Mutating a minibinder against an SRCR domain-containing protein

The target is an SRCR domain-containing protein from Clupeocephala.

Target sequence, possibly a single domain of the protein: MLFKVHFSFITPNKMFLFLPFCCKSDIRLVNGTGDCNGKVEIYQDGQWGTVCDDGWDINDAEVVCRQMGCGRAVSIHSSAHFGQGTGPILLDNVHCVGSERSITECRHNGFGRTNCHHGEDAGVTCSYGMWQSSQHHS

Starting minibinder, 81 residues long: LPFFKSEAEYLRQIRRYFLEKAMRKARRNARQSGDRSASSSAAVLAAAEAALRTPAMRRSMRQAAENPAMFAALQQEQQQQ

Backbone model:
Amino acid sequence: MLFKVHFSFITPNKMFLFLPFCCKSDIRLVNGTGDCNGKVEIYQDGQWGTVCDDGWDINDAEVVCRQMGCGRAVSIHSSAHFGQGTGPILLDNVHCVGSERSITECRHNGFGRTNCHHGEDAGVTCSYGMWQSSQHHS
Amino acid sequence: LPFFKSEAEYLRQIRRYFLEKAMRKARRNARQSGDRSASSSAAVLAAAEAALRTPAMRRSMRQAAENPAMFAALQQEQQQQ
Repeated sequence: MLFKVHFSFITPNKMFLFLPFCCKSDIRLVNGTGDCNGKVEIYQDGQWGTVCDDGWDINDAEVVCRQMGCGRAVSIHSSAHFGQGTGPILLDNVHCVGSERSITECRHNGFGRTNCHHGEDAGVTCSYGMWQSSQHHS
Repeated sequence: LPFFKSEAEYLRQIRRYFLEKAMRKARRNARQSGDRSASSSAAVLAAAEAALRTPAMRRSMRQAAENPAMFAALQQEQQQQ
């Protein structure tokens, strides 16, 4: 793989072919017990931002969990269960069918178009991250 | 259900939960706009009730109705805020 993208700022049309890590993850789960539960954050316009819990439901979580490679959606979380973020609140009123490849492909109000506060940051628990809520001492 | 006397009471609790969330959002909208008439109780309630009629909110309320354990957790999370 050639690294031509490192010196070209004219247009990104060839750059995406030579950025082996730039498109690996537009999404992350933070402040969970592992990689498969936590506050949902999206990388957009050079920043990590959060998702408001307004309209947040299992169909949306299914897309997030699949996008993360974390199995099926087990639960949603609201009211900043995994703590408050500090970046922009990027998505609000997300309404996924559940089959989308990325949460940004779902219906939403438009990036940054929200009246939410970080006390309303959305979270998920995916099947590969659910063991913590039912953990028994063994 | 130890906290619900009937299905009707459960559905009322679901609607109350989502209405309260929508009302807090509507109050925030009004403060950010600087429009004092939008901050009235009647304006806030009207905006919140309109939000409950959106497809996303109707689906969310149905999912809460179908998943009592998940809804109970959501109520607990809200009370901690």

All structures and all changes in binding described here come from computation, and none has been checked by measurement.

The first candidate carries Q81T at the binder's C-terminus, where Q81 rests against target S79 and hydrogen bonds to its backbone. Would one expect it to bind less well than the starting design? No, comparable binding is predicted. T81 stays against S79 without the hydrogen bond, while contacts shift around binder Y17, K25 and R28. The bond seems either to matter little or to be offset by those shifts. The starting sequence remains the working design, on which the next mutation is made.

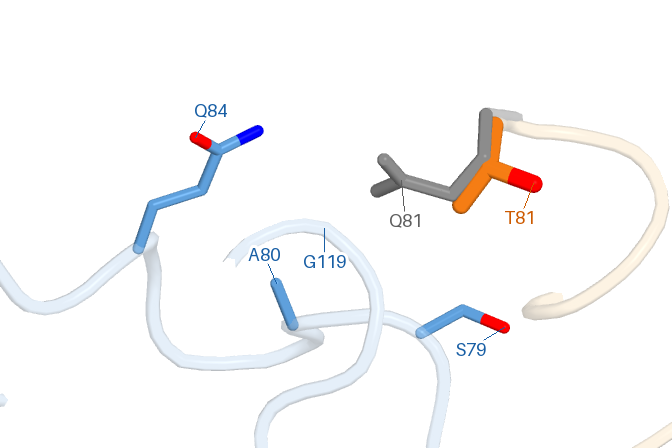
Q81T near target S79 and G119, with the old side chain in gray, the new one in orange and target residues in blue. Dashes in these pictures mark polar contacts in a single prediction; only those that persist from model to model count as bonds in the text.

Binder L74, in helix 4, lies against target I76 and H77. Does L74T leave binding unchanged? No, predicted binding drops sharply, and the candidate cannot be placed reliably on the target. Threonine is shorter, more polar and branched next to the backbone, so it probably cannot cover this patch as leucine does. L74 stays.

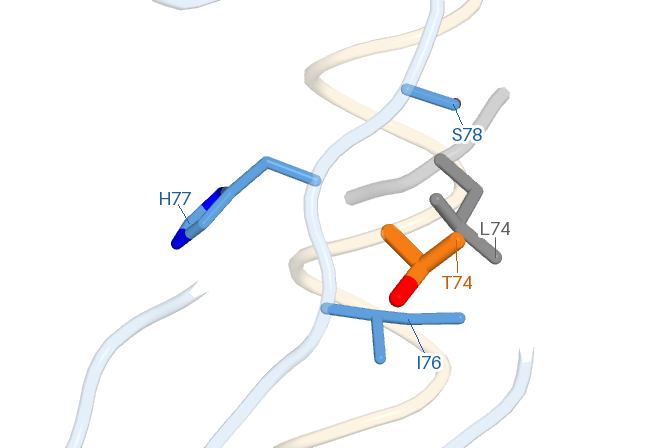
L74T beside target I76, H77 and S78.

In helix 3, binder A56 touches H95 in a target loop. Is A56H worth making? Probably, since a gain in binding is predicted. H56 keeps the contact with H95, adds one with target G55, and hydrogen bonds to the backbone of G55 and V94. The imidazole ring apparently reaches polar groups that a methyl group cannot engage. A56H joins the working design.

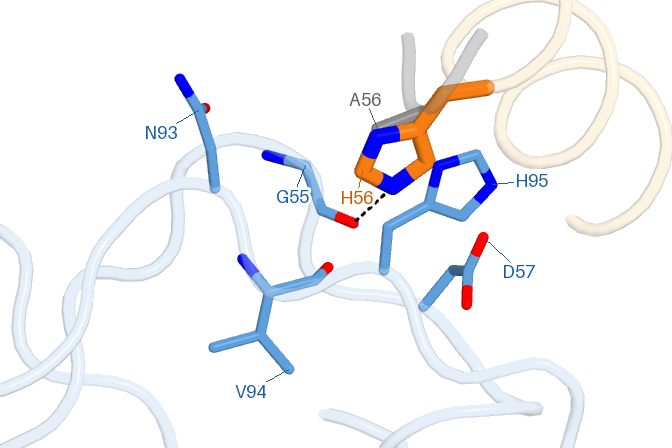
A56H with target G55, V94 and H95.

Also in helix 3, binder R59 forms a salt bridge with target D57, leans on N59 and hydrogen bonds to the backbone of C96. Is R59Y beneficial, detrimental or neutral? It is predicted to be strongly detrimental, and no dependable bound structure emerges. Tyrosine puts a rigid, uncharged ring where a flexible, positive side chain met an acidic surface, which likely explains the loss. R59 is kept.

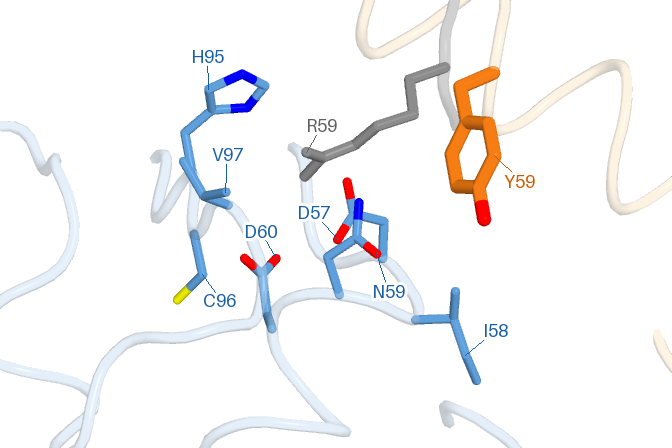
R59Y among target D57, N59, D60 and C96.

The next candidate combines N29L in helix 1 with M70W in helix 4. Binder N29 hydrogen bonds to target N115, and binder M70 lies across target I58, S75 and I76. What does the pair do to the strength of the complex? It weakens the modelled complex greatly, leaving the binder's position uncertain. A leucine side chain cannot hydrogen bond, and tryptophan may be too bulky for the space that methionine fills. Either or both could be responsible, and neither is carried forward.

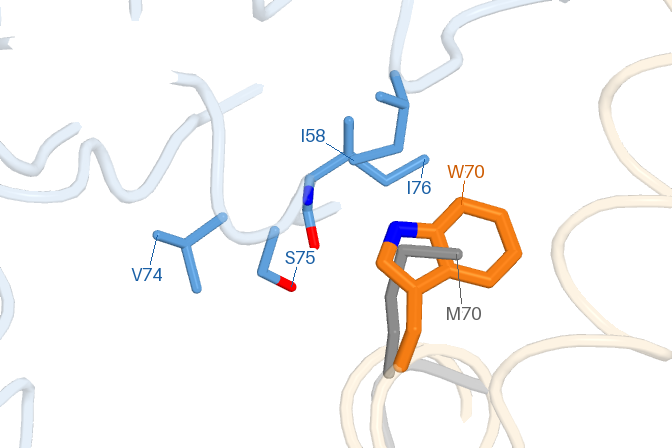
M70W, laid onto the working design's pose, near target I58, S75 and I76.

Binder K21, in helix 1, makes a salt bridge with target D53. Is K21H worth pursuing? No, it is expected to bind far worse, and its placement on the target is unreliable. Histidine is shorter than lysine and mostly uncharged at neutral pH, so it probably lacks both the reach and the charge to pair with the aspartate. The working design retains K21.

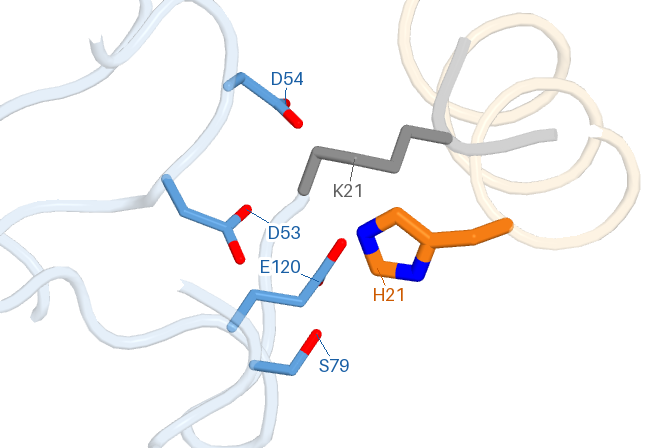
K21H facing target D53, D54 and E120.

In the loop between helices 3 and 4, binder N67 only grazes target V74. Would one anticipate weaker binding with N67R? No, the prediction is for better binding. R67 reaches target I58, which binder M70 also touches. The gain plausibly comes from length, since the hydrocarbon stretch of an arginine can lie along a nonpolar side chain. The working design now holds A56H and N67R.

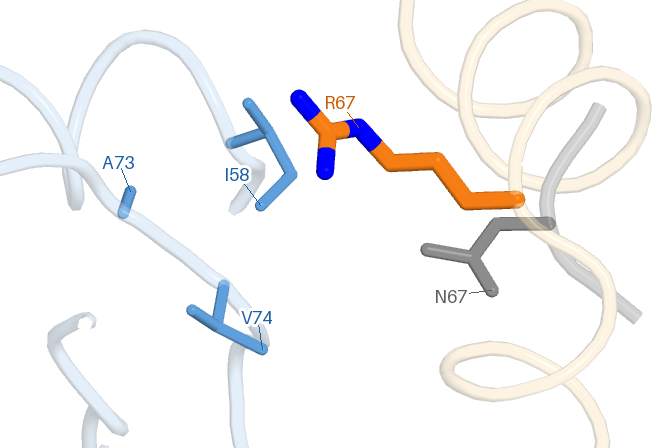
N67R beside target I58, A73 and V74.

Binder E77, in helix 4, sits against target H77 and H81, hydrogen bonding to each and to the backbone of S78. Does binding stay the same with E77N? No, it is predicted to fall steeply. N77 holds on to H81 but loses H77 and S78, and contacts also shift at binder K25, R28 and Q81. Glutamate's length and carboxylate seem suited to spanning this polar cluster, which the shorter, neutral amide reaches only in part. The mutation is set aside.

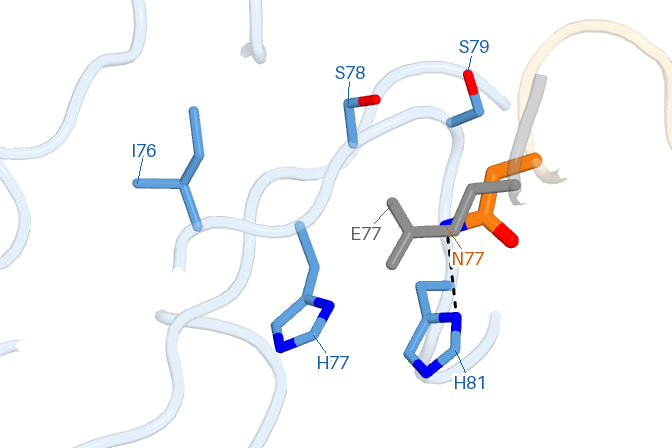
E77N with target H77, S78 and H81.

E77Y instead offers a larger side chain to the same target residues, H77, S78 and H81. Is that a worthwhile exchange? Probably not, as a large loss of binding is predicted, with no trustworthy arrangement of the complex. Since a smaller and a larger neutral residue both fare poorly, the site appears to need glutamate's shape, its charge or both. Binder E77 remains.

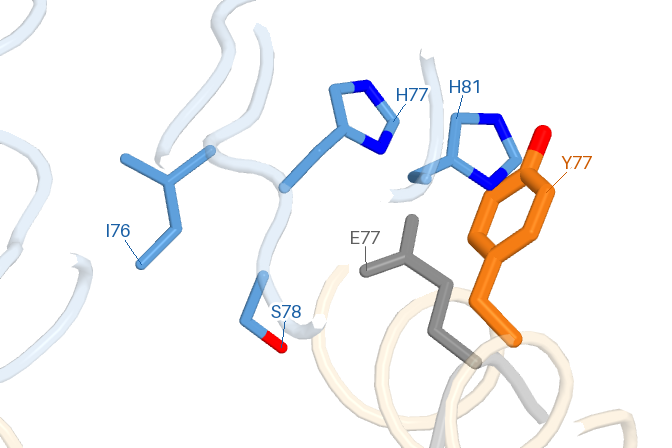
E77Y, overlaid on the working design's pose, near target H77, S78 and H81.

Another candidate pairs N29E with L74F, altering the binder's hydrogen bond partner for target N115 and its contact with target I76 and H77. Should the pair be called helpful, harmful or neutral? Very harmful, according to the prediction, which settles on no clear binding mode. E29 adds negative charge to a helix that faces acidic target residues, and a phenyl ring may fit poorly in leucine's place. Neither mutation is tested alone, so their effects cannot be separated. Both are dropped.

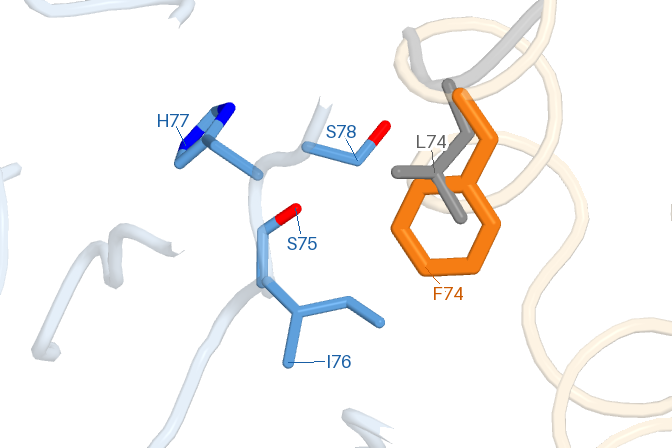
L74F, superimposed on the working design's pose, beside target I76 and H77.

Binder A69, in helix 4, makes no lasting contact with the target. What does A69D do to the strength of the complex? It is predicted to weaken it. D69 makes no lasting contact either, but binder M70 loses touch with target I58 while binder Q32 meets target N115. The contacts give no direct explanation. Aspartate generally favors helices less than alanine does and might disturb neighboring M70. A69 is kept.

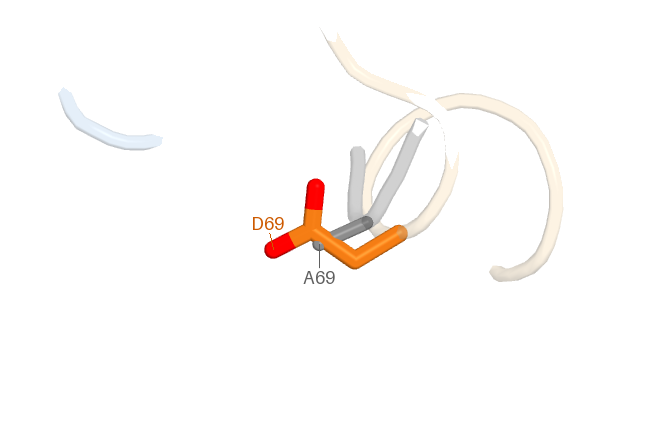
A69D on the binder, with no target residue close enough to be drawn.

L74V returns to the binder leucine that covers target I76 and H77, this time with a smaller aliphatic side chain. Does this candidate merit pursuing? No, its computed binding is far worse, and no convincing complex is found. Valine resembles threonine in shape but has no hydroxyl, so polarity alone is unlikely to account for the losses here. Both may fall short of the target, and both suit a helix less well than leucine. L74 again stays.

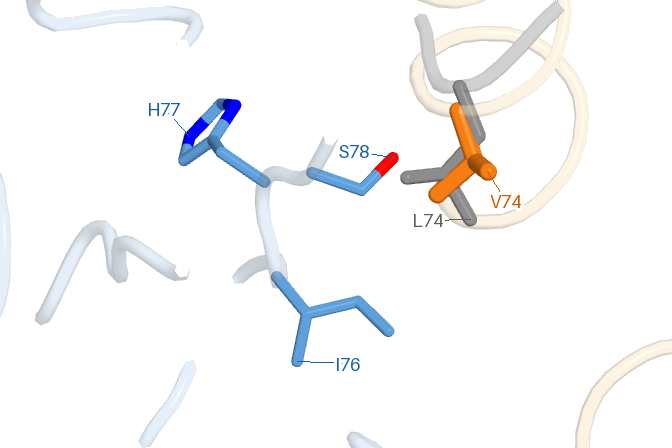
L74V next to target I76, H77 and S78.

Binder R28, in helix 1, forms salt bridges with target D54 and E120, and it lies against N115 and hydrogen bonds to that residue's backbone. Would one expect R28H to bind less well than the working design? Yes, much weaker binding is expected. H28 preserves the N115 contacts but loses the salt bridges. Elsewhere, binder Y17 and M70 part from target S78 and I58, respectively, while binder H56 gains a hydrogen bond to target H95. A positive charge on a long side chain is probably what matters most here, and R28 is retained.

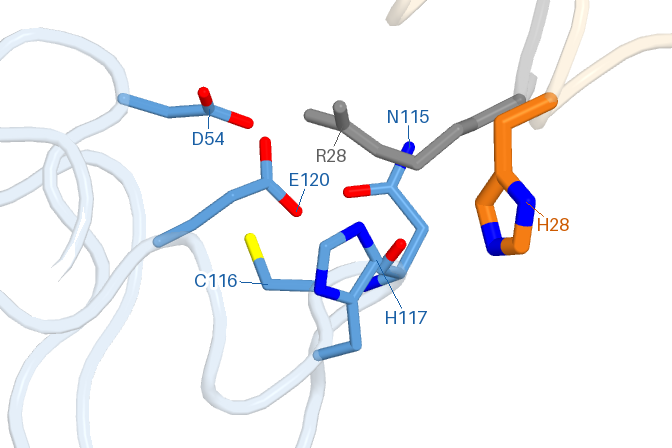
R28H among target D54, N115 and E120.

The next candidate carries Y10L in helix 1 and A73Q in helix 4, at binder positions that make no consistent contact with the target. Do they leave binding unchanged? No, predicted binding goes up. L10 still has no regular partner on the target, and Q73 only brushes target H77 and H81. Binder Q81 moves its hydrogen bond to the backbone of target S79, and binder Y17 loses its bond to target S78. These small changes do not explain the gain, and neither mutation can be credited alone. Both enter the working design alongside A56H and N67R.

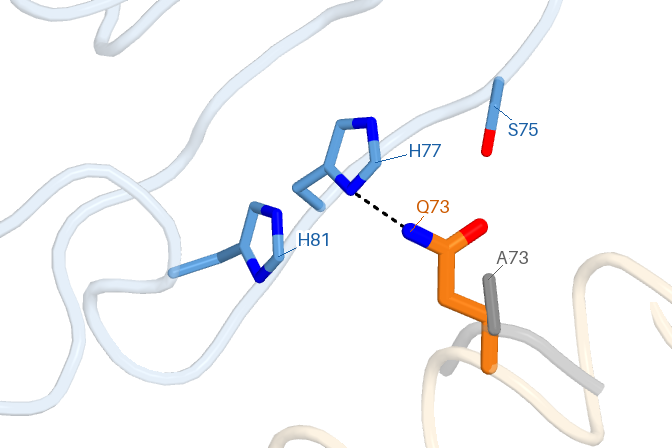
A73Q near target S75, H77 and H81.

In this working design, binder R67 lies along target I58 and hydrogen bonds to the backbone of V74. Is R67V worth a try? Probably not, because binding is predicted to fall a long way. V67 has no sustained contact with the target, and the hydrogen bonds from binder K25 to target N93 and from binder Q81 to target S79 also disappear. Like the original asparagine, valine seems too short to bridge the gap from this loop, however well its chemistry might suit I58. R67 stays.

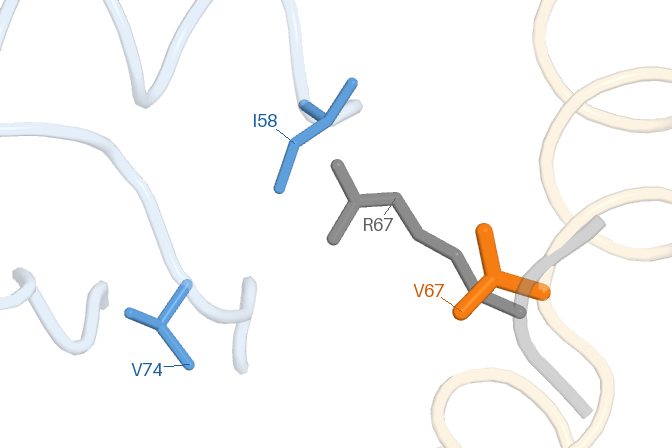
R67V with target I58 and V74.

Binder Q63, in helix 3, nestles against target D57 and I58, hydrogen bonding to the I58 backbone and to N59. Is Q63R beneficial, detrimental or neutral? It is predicted to be severely detrimental, with the bound arrangement left in doubt. Although target D57 offers a negative charge nearby, arginine is larger than glutamine and its side chain cannot accept a hydrogen bond, so it may disrupt a close polar fit. Q63 is kept.

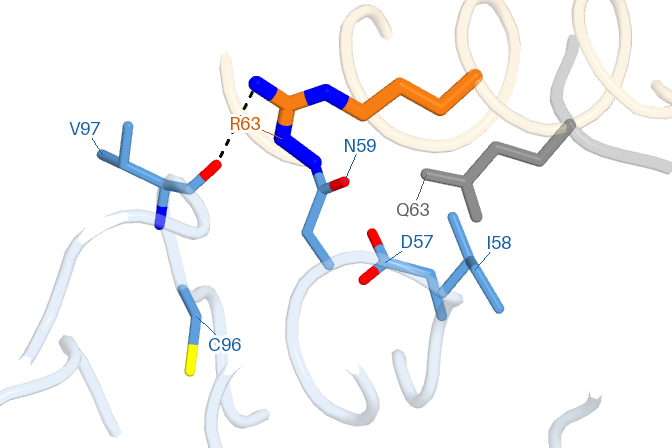
Q63R beside target D57, I58 and N59.

The best design in the series carries Y10L, A56H, N67R and A73Q. It is predicted to bind far better than the starting design, and its interface is modelled with confidence.

Its sequence is: LPFFKSEAELLRQIRRYFLEKAMRKARRNARQSGDRSASSSAAVLAAAEAALRTPHMRRSMRQAAERPAMFAQLQQEQQQQ

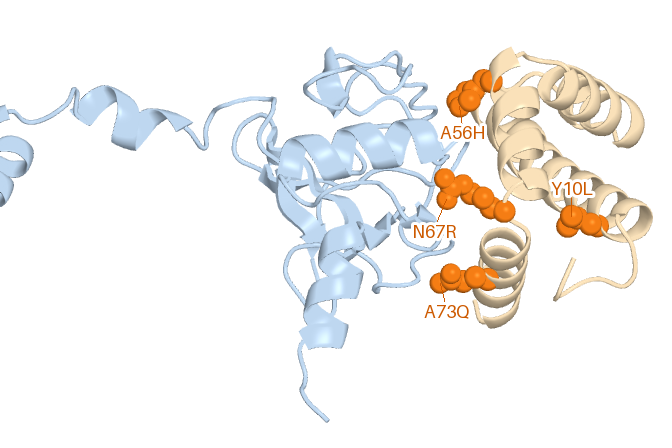
The whole final complex, with the target in pale blue, the binder in pale orange and the side chains that differ from the start as orange spheres.

Along binder helix 1, the predictions favor long, positive side chains facing the target's acidic loops. K21 pairs with target D53, K25 with D54 and D92, and R28 with D54 and E120. Histidine is a poor substitute at 21 or 28, while the case for K25 rests on its contacts alone. In helix 3, they favor histidine at 56 against target G55 and H95, arginine at 59 against D57 and D60, and glutamine at 63 against I58 and N59. The following loop does best with the reach of arginine at 67.

In helix 4, the predictions favor leucine at 74 over target I76 and H77, and glutamate at 77 among target H77, S78 and H81. Binder N29 and M70 are sensible to keep, as are L10 and Q73, though each is tested only in a pair. The changes they discourage are shortening the side chain at 67, 74 or 77, removing the positive charge at 21, 28 or 59, introducing tyrosine at 77 or arginine at 63, and placing aspartate at 69.